The target is the ATP-dependent Clp protease ATP-binding subunit ClpA from Actinoplanes.

Target sequence: MINDQSPLAHLDDRAKRTVELARRRAGGLHSRVIGPEHVLLALFAVRKGMAARAVASLSGSCAPAENAIAGALVPGPHPSPTHIPFTEACEQAMVRAARQARRLGDDRIGTEHLLLGLLQATGDPTVGRLSDLGVTYDAVHAEIERLRAEG

Starting binder sequence: MTAEEFIEEIKKELKELKEKLKDYPYAEVFLFFLFLEFVIAADDDELVEIATKEYREIKKELRKEIEERERERER

This is the structural model for those sequences.
């Protein structure tokens, strides 16, 4: 059951770009880990992705969400390791994203599934800050369904 | 495939990959994404919980082996 040597085979192109951008942002901040905040900022930077479109639709733009998240990130004092691991929180969010893709009947994990998986982290302060902006699991889920129906 | 067969395949596949990749610098990323394949394939959330437990056990073993090798190289 080992896949074809591509560890990202189950992500669509925009989700792959999101993961790579999250890694680069973590590295640029000298982080030793890729956390949910890095992935969230990357999701909003992939402007044509369904996640960024949904957030922009709910909030007028991704800027308020980006500002709420970026303000909490502090550069580390030392260069990142060559391989920057995901936090357990990020892994759990990706597991939830995979289940969201399956529930929706999708072949691959997209940016919309990553965002929904991240927003399911109960008690996460970053999720709370997004909720204060109206970017909640339920609002995003409904907006994704609306955007899919428009084609 | 029965739930029992699914669980045994998870254990087998993750363990085999861990042994193949324990010296490879990106082994943890490969292990995670193989585990994610099982999450995608799982018929229900109970199977996902079981797969997650198996993944965590094997990841702990891999991390210990990496840390031991890194300590030996620091000399």
């Amino acid at each position: 059951m080992i896949n074809d040597q591509s560890p990202l085979a189950h992500l669509d192109d925009r989700a792959k770009r999101t993961v790579e951008l999250a890694r680069r942002r973590a590295g640029g901040l000298h982080s030793r880990v890729i956390g949910p905040e890095h992935v969230l900022l990357a999701l909003f930077a992939v402007r044509k992705g369904m996640a960024a479109r949904a957030v922009a639709s709910l909030s007028g733009s991704c800027a308020p969400a980006e500002n709420a998240i970026a303000g909490a990130l502090v550069p580390g004092p030392h260069p990142s390791p060559t391989h920057i691991p995901f936090t357990e929180a990020c892994e759990q969010a990706m597991v939830r994203a995979a289940r969201q893709a399956r529930r929706l009947g999708d072949d691959r994990i997209g940016t919309e599934h990553l965002l929904l998986g991240l927003l399911q982290a109960t008690g996460d302060p970053t999720v709370g800050r997004l909720s204060d902006l109206g970017v909640t699991y339920d609002a995003v889920h409904a907006e994704i369904e609306r955007l899919r129906a428009e084609g | 495939m029965t739930a029992e067969e699914f669980i045994e395949e998870i254990k087998k596949e993750l363990k085999e990959l861990k042994e193949k990749l324990k010296d490879y610098p990106y082994a943890e990323v490969f292990l995670f994404f193989l585990f994610l394949e099982f999450v995608i394939a799982a018929d229900d959330d109970e199977l996902v919980e079981i797969a997650t437990k198996e993944y965590r056990e094997i990841k702990k073993e891999l991390r210990k082996e990496i840390e031991e090798r890194e300590r030996e190289r620091e000399r």

All structures and binding effects described here were inferred by computation, and none was observed experimentally.

## Variant 1: positions 41 and 42

Glutamate in place of the binder's Ala41 and aspartate in place of Ala42 gave a large predicted loss against the starting design, which remained the template. At the end of helix 2, Ala41 had grazed the target's Arg102, while the Ala42 backbone hydrogen-bonded to Arg99 and Arg102. Acids might seem suited to those arginines, but no reliable pose emerged.

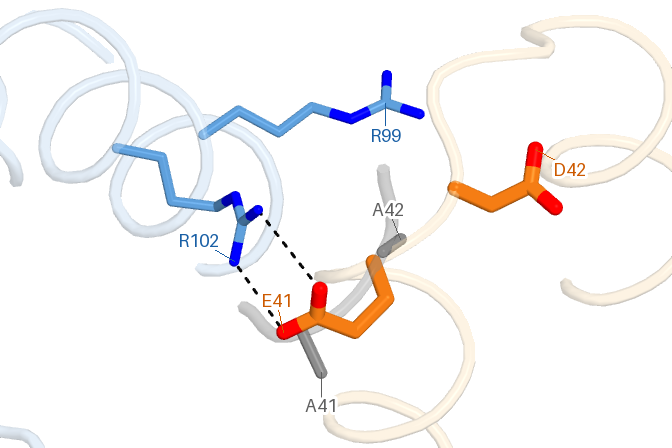
Glutamate and aspartate in place of Ala41 and Ala42 near the target's Arg99 and Arg102, with old side chains gray, new ones orange and target residues blue. Here and below, any dashes link polar atoms that lie close in one sampled model; a bond that most other predictions lack is treated as absent in the text.

## Variant 2: positions 34 and 48

Isoleucine in place of both Leu34 and Val48 left the ranking essentially unchanged, and neither was kept. Residue 34 went from brushing the target's N-terminus to packing against its Pro7, while residue 48, in helix 3, left the target's Arg99. The changes may have offset each other.

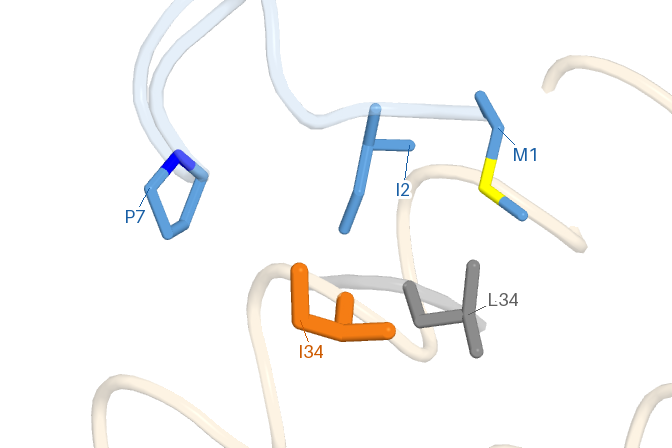
Isoleucine in place of Leu34, with the target's Met1, Ile2 and Pro7.

## Variant 3: positions 40 and 42

With glutamate in place of Ile40 and glycine in place of Ala42, the design ranked far lower and could not be placed confidently. Ile40 had rested on the target's His10, and both original residues had made backbone hydrogen bonds to its Arg102. Charge at a packing position, or a looser backbone, could have disrupted this arrangement.

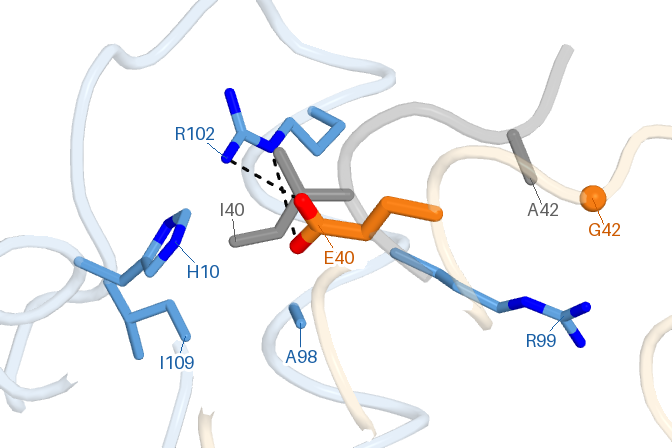
Glutamate and glycine in place of Ile40 and Ala42, with the target's His10, Arg99 and Arg102.

## Variant 4: positions 32 and 33

For histidine in place of Phe32 and tyrosine in place of Phe33, the predicted effect was strongly negative. On helix 2, Phe32 had covered the target's Glu91 and Met94, and Phe33 its Pro7, Leu8, Leu11 and Phe86. Polar groups are probably costly to bury on this largely hydrophobic surface, though there was no dependable pose to inspect.

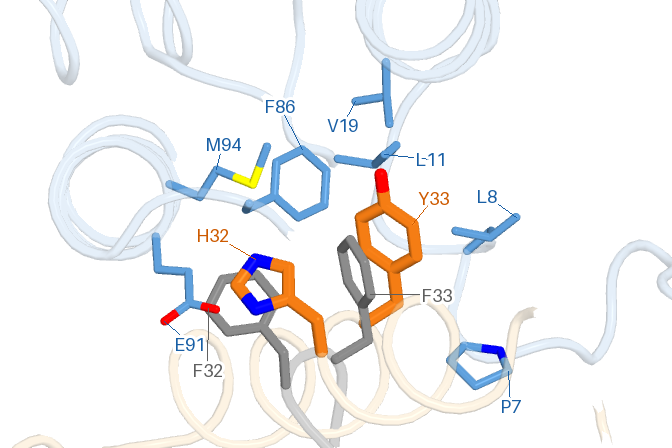
Histidine and tyrosine in place of Phe32 and Phe33, with the target's Pro7, Leu8, Leu11, Phe86, Glu91 and Met94.

## Variant 5: positions 37 and 40

Histidine in place of Glu37 and tyrosine in place of Ile40 produced a predicted gain, and this design became the template. His37 added a hydrogen bond to the existing packing on the target's His10. Tyr40 retained the isoleucine's contacts, spread across the target's Ala98, Ala101 and Arg102, and hydrogen-bonded to the backbone of its Asp106. A broad ring with a polar tip plausibly suited that site, although the two mutations were not separated.

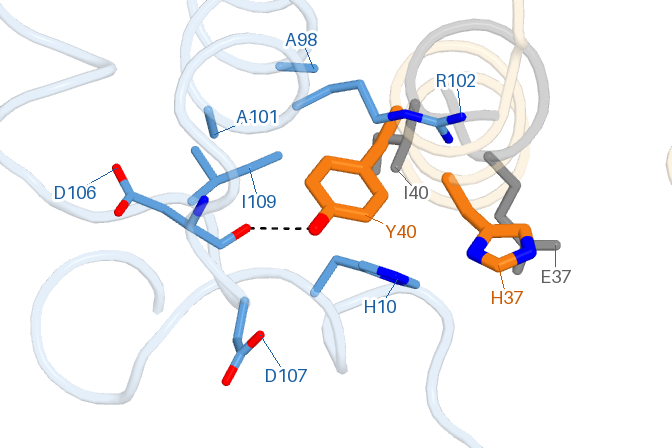
Histidine and tyrosine in place of Glu37 and Ile40, with the target's His10, Ala98, Ala101, Arg102 and Asp106.

## Variant 6: positions 26 and 37

Phenylalanine in place of both Tyr26 and His37 had a neutral predicted effect, so the template stood. Loop residue 26 went from marginal contacts to packing on the target's Arg23. Phe37 still lay against the target's His10 without the hydrogen bond, suggesting that bond was dispensable.

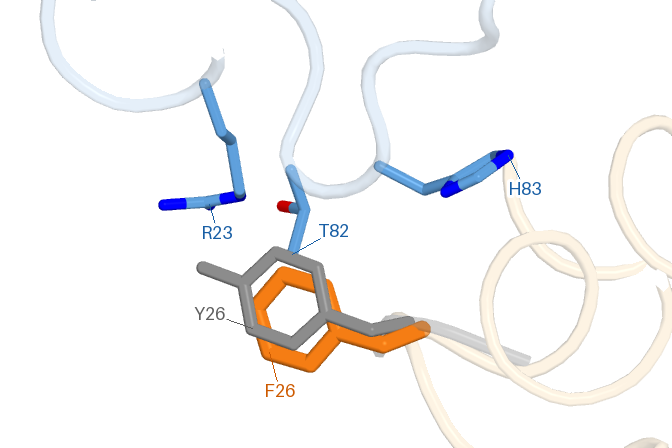
Phenylalanine in place of Tyr26, with the target's Arg23, Thr82 and His83.

## Variant 7: positions 21 and 35

Methionine in place of Leu21 and leucine in place of Phe35 ranked level with the template and were not retained. Met21, in helix 1, just reached the target's His83, and Leu35 only skimmed the target's Val95, where phenylalanine had packed. New backbone hydrogen bonds from binder residues 22 and 24 to that histidine may have compensated.

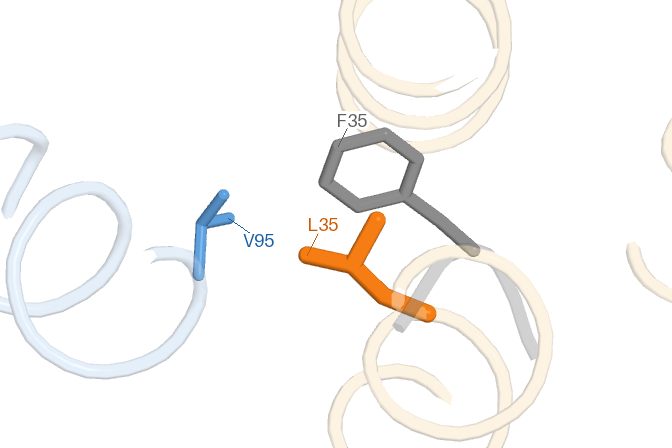
Leucine in place of Phe35, with the target's Val95.

## Variant 8: positions 36 and 59

Glutamine in place of Leu36 and arginine in place of Lys59 were expected to reduce affinity sharply. Leu36 had sat among the target's Met94, Val95, Ala98 and Ile109. Glutamine left Val95 and Ala98 and hydrogen-bonded to the target's His10 backbone. Since Arg59 preserved the salt bridge to the target's Glu91, an amide in a hydrophobic pocket was the likelier problem.

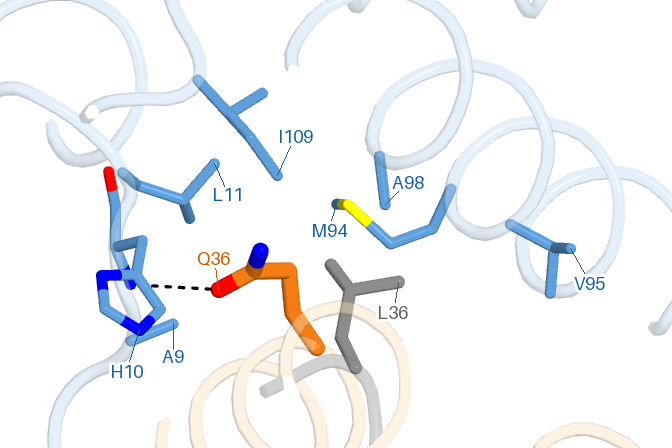
Glutamine in place of Leu36, with the target's His10, Met94, Val95, Ala98 and Ile109.

## Variant 9: positions 40 and 56

A predicted loss followed from leucine in place of Tyr40 and valine in place of Arg56. Leu40 kept the backbone bond to the target's Arg102, but packed only on its Ala98 and could not bond to its Asp106. Val56, in helix 3, gave up a salt bridge to the target's Glu88. Either could have mattered.

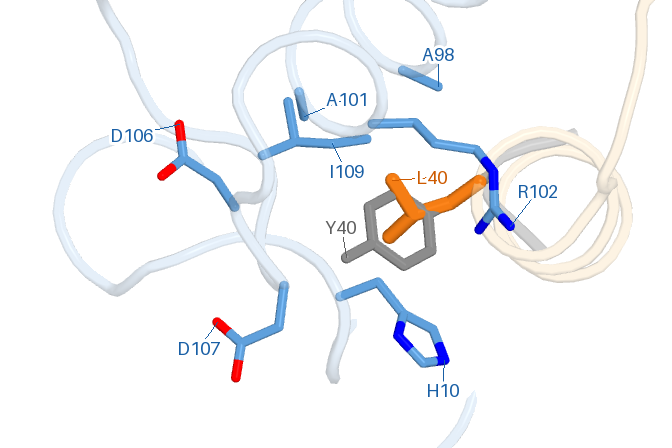
Leucine in place of Tyr40, with the target's His10, Ala98, Ala101, Arg102 and Asp106.

## Variant 10: positions 40 and 56

Arginine in place of Tyr40, again with valine in place of Arg56, ranked lower than the template. Arg40 kept the hydrogen bonds to the target's Arg102 and Asp106, but lost the ring's packing and brought positive charge close to Arg102. Hydrogen bonds alone may not have sufficed, though the Val56 shared with variant 9 could explain both results.

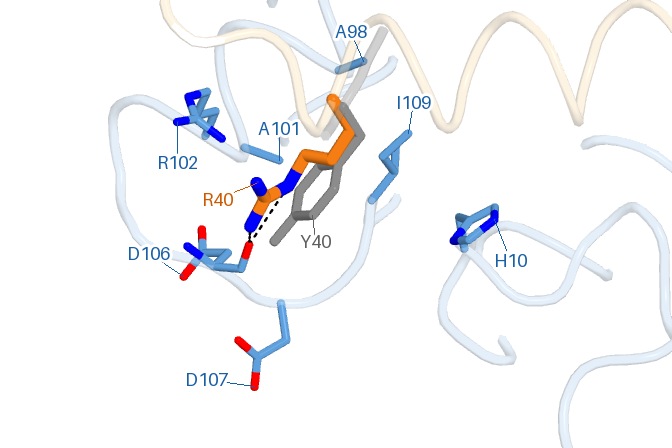
Arginine in place of Tyr40, with the target's His10, Ala98, Ala101, Arg102 and Asp106.

## Variant 11: positions 33 and 36

Leucine in place of Phe33 and tyrosine in place of Leu36 ranked far lower. Leu33 held the target's Pro7 and Leu8 but lost Leu11, Val19 and Phe86. Tyr36 hydrogen-bonded to the target's Met94 backbone and left its Val95, while the binder's Tyr40 came away from the target's Ala101 and Arg102. The bulkier residue 36 may have disturbed neighboring packing.

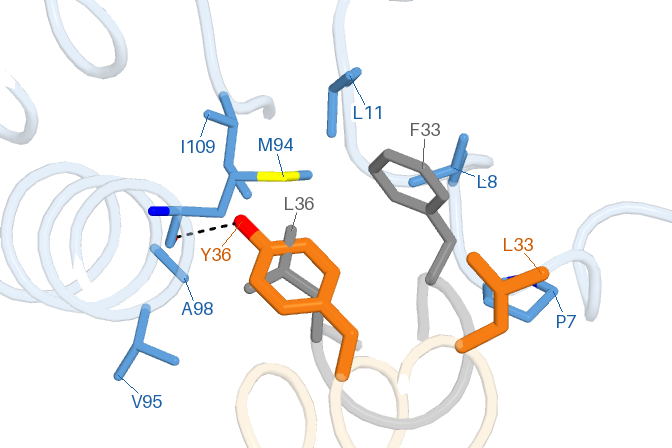
Leucine and tyrosine in place of Phe33 and Leu36, with the target's Pro7, Leu8, Met94, Val95 and Ala98.

## Variant 12: positions 21 and 33

Valine in place of Leu21 and leucine in place of Phe33 were expected to enhance affinity, and both joined the template. Residue 21 made no stable target contact before or after, and Leu33 packed only on the target's Leu8. However, the binder's Glu28, Val29 and Ile66 now met the target's Pro85, Phe86 and His83, respectively. A smaller residue 33 may have let that loop fit better, though Val21 could have contributed. The result also pointed to Tyr36 as the liability in variant 11.

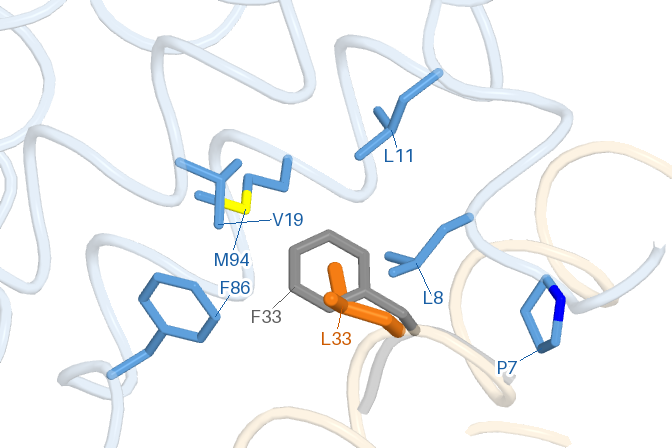
Leucine in place of Phe33, with the target's Pro7, Leu8, Leu11, Val19 and Phe86.

## Variant 13: positions 36 and 70

Histidine in place of Leu36 and threonine in place of Glu70 brought a large predicted loss. His36 hydrogen-bonded to the target's Met94 backbone but lost its Val95 and Ile109. The binder shifted, giving up packing on the target's Arg23, Pro85 and Phe86. Glu70, in helix 3, had scarcely reached the target, so suspicion fell on the polar ring at 36.

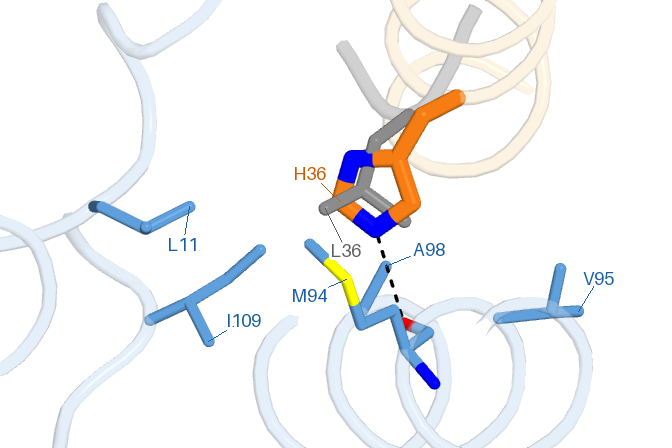
Histidine in place of Leu36, with the target's Met94, Val95, Ala98 and Ile109.

## Variant 14: positions 37 and 43

The ranking hardly moved with glycine in place of His37 and glutamate in place of Asp43, and the template was retained. Gly37 lost nearly all contact with the target's Pro7 and His10, and loop residue 43 lost its salt bridge to the target's Arg102. Neither interaction appeared essential, which hinted that Tyr40 had mattered more than His37 in variant 5.

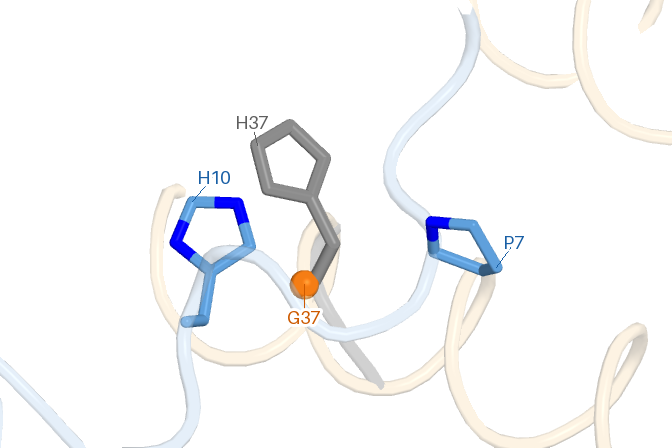
Glycine in place of His37, with the target's Pro7 and His10.

## Variant 15: positions 26 and 59

With isoleucine in place of Tyr26 and valine in place of Lys59, the predicted effect was negative. Ile26 packed on the target's Arg23 without tyrosine's hydrogen bond, and Val59 forfeited the salt bridge to its Glu91. The binder's Leu36 also lost much of its packing. Phenylalanine had been tolerated at 26 in an earlier template, so the missing ring or salt bridge seemed more suspect than the missing hydroxyl.

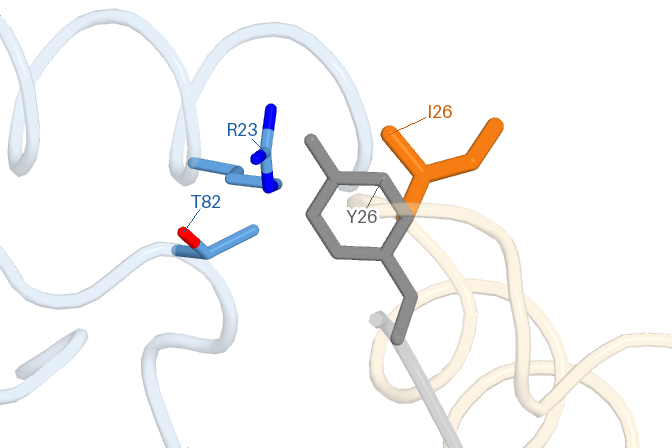
Isoleucine in place of Tyr26, with the target's Arg23 and Thr82.

## Variant 16: positions 25 and 33

Threonine in place of Pro25 and arginine in place of Leu33 were expected to reduce affinity greatly. Loop residue 25 traded packing on the target's Thr82 for a backbone bond to its Arg23. Arg33 left the target's Leu8 and formed a salt bridge with its Glu20, but approached the like-charged Lys16. That bridge probably could not repay the hydrophobic packing lost here and at the binder's Val29 and Leu36.

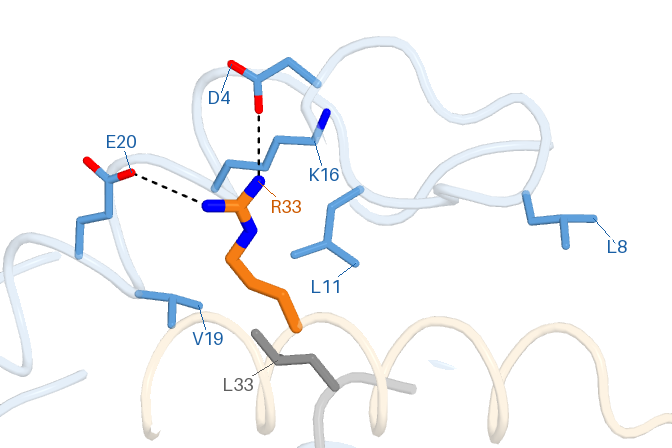
Arginine in place of Leu33, with the target's Leu8, Leu11, Lys16, Val19 and Glu20.

## Variant 17: positions 36 and 40

The design ranked far lower with isoleucine in place of Leu36 and proline in place of Tyr40. Ile36 kept its contacts except for the target's Ile109. Pro40 retained only packing on the target's Ala98, and binder residues 40, 41 and 43 all lost their bonds to the target's Arg102. Proline probably distorted the end of helix 2, although isoleucine may have shared the blame.

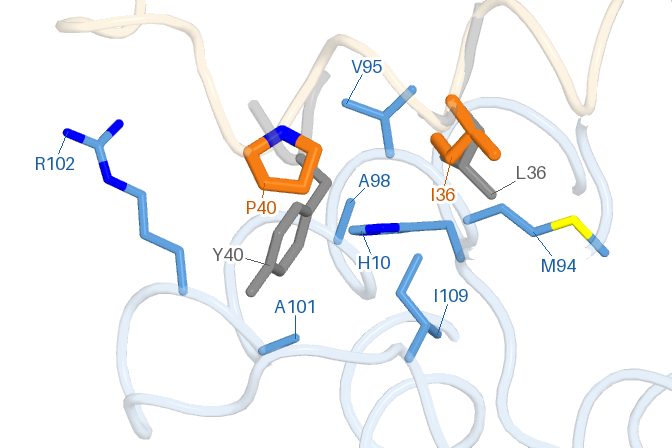
Isoleucine and proline in place of Leu36 and Tyr40, with the target's Met94, Val95, Ala98, Arg102 and Ile109.

## Variant 18: positions 41 and 48

Glycine in place of Ala41 and threonine in place of Val48 caused a steep predicted loss. Gly41 lost the backbone hydrogen bond to the target's Arg102, and Thr48 replaced packing on its Arg99 with a hydrogen bond. These modest changes did not fully explain the drop, though glycine may have frayed the helix end.

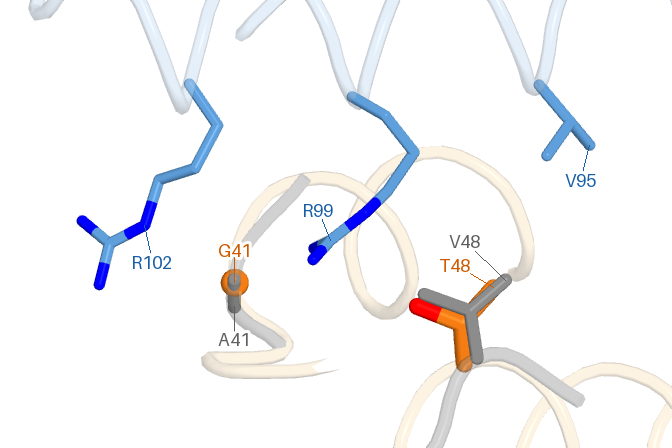
Glycine and threonine in place of Ala41 and Val48, with the target's Val95, Arg99 and Arg102.

## What the target wants

Variant 12 was the best design overall and ranked far higher than the start, with a confidently predicted interface. It carried Val21, Leu33, His37 and Tyr40.

Final binder sequence: MTAEEFIEEIKKELKELKEKVKDYPYAEVFLFLLFLHFVYAADDDELVEIATKEYREIKKELRKEIEERERERER

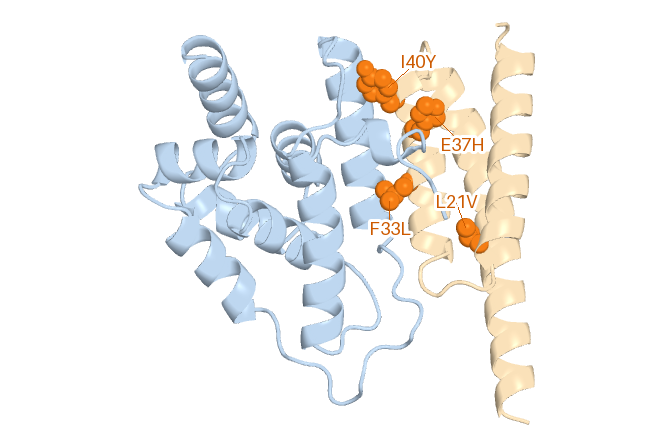
The final complex, with the target pale blue, the binder pale orange and side chains that differ from the start as orange spheres.

The predictions favored a hydrophobic face on binder helix 2: phenylalanine at 32 over the target's Phe86 and Met94, leucine at 33 against its Leu8, and leucine at 36 among its Met94, Val95, Ala98 and Ile109. They also favored tyrosine at 40, packing between the target's His10 and Arg102 while bonding to its Asp106 backbone.

Beyond that face, the preferred designs kept alanines at 41 and 42, whose backbones engaged the target's Arg102 and Arg99, valine at 48 against that Arg99, and lysine at 59 opposite its Glu91. Positions 34, 35, 37 and 43 appeared more forgiving.

With the caution that mutations always came in pairs, the predictions argued against polar or charged residues at 32, 33 and 36, even when these made new hydrogen bonds or salt bridges. They also disfavored proline, glycine or acids where helix 2 ends, at positions 40 to 42.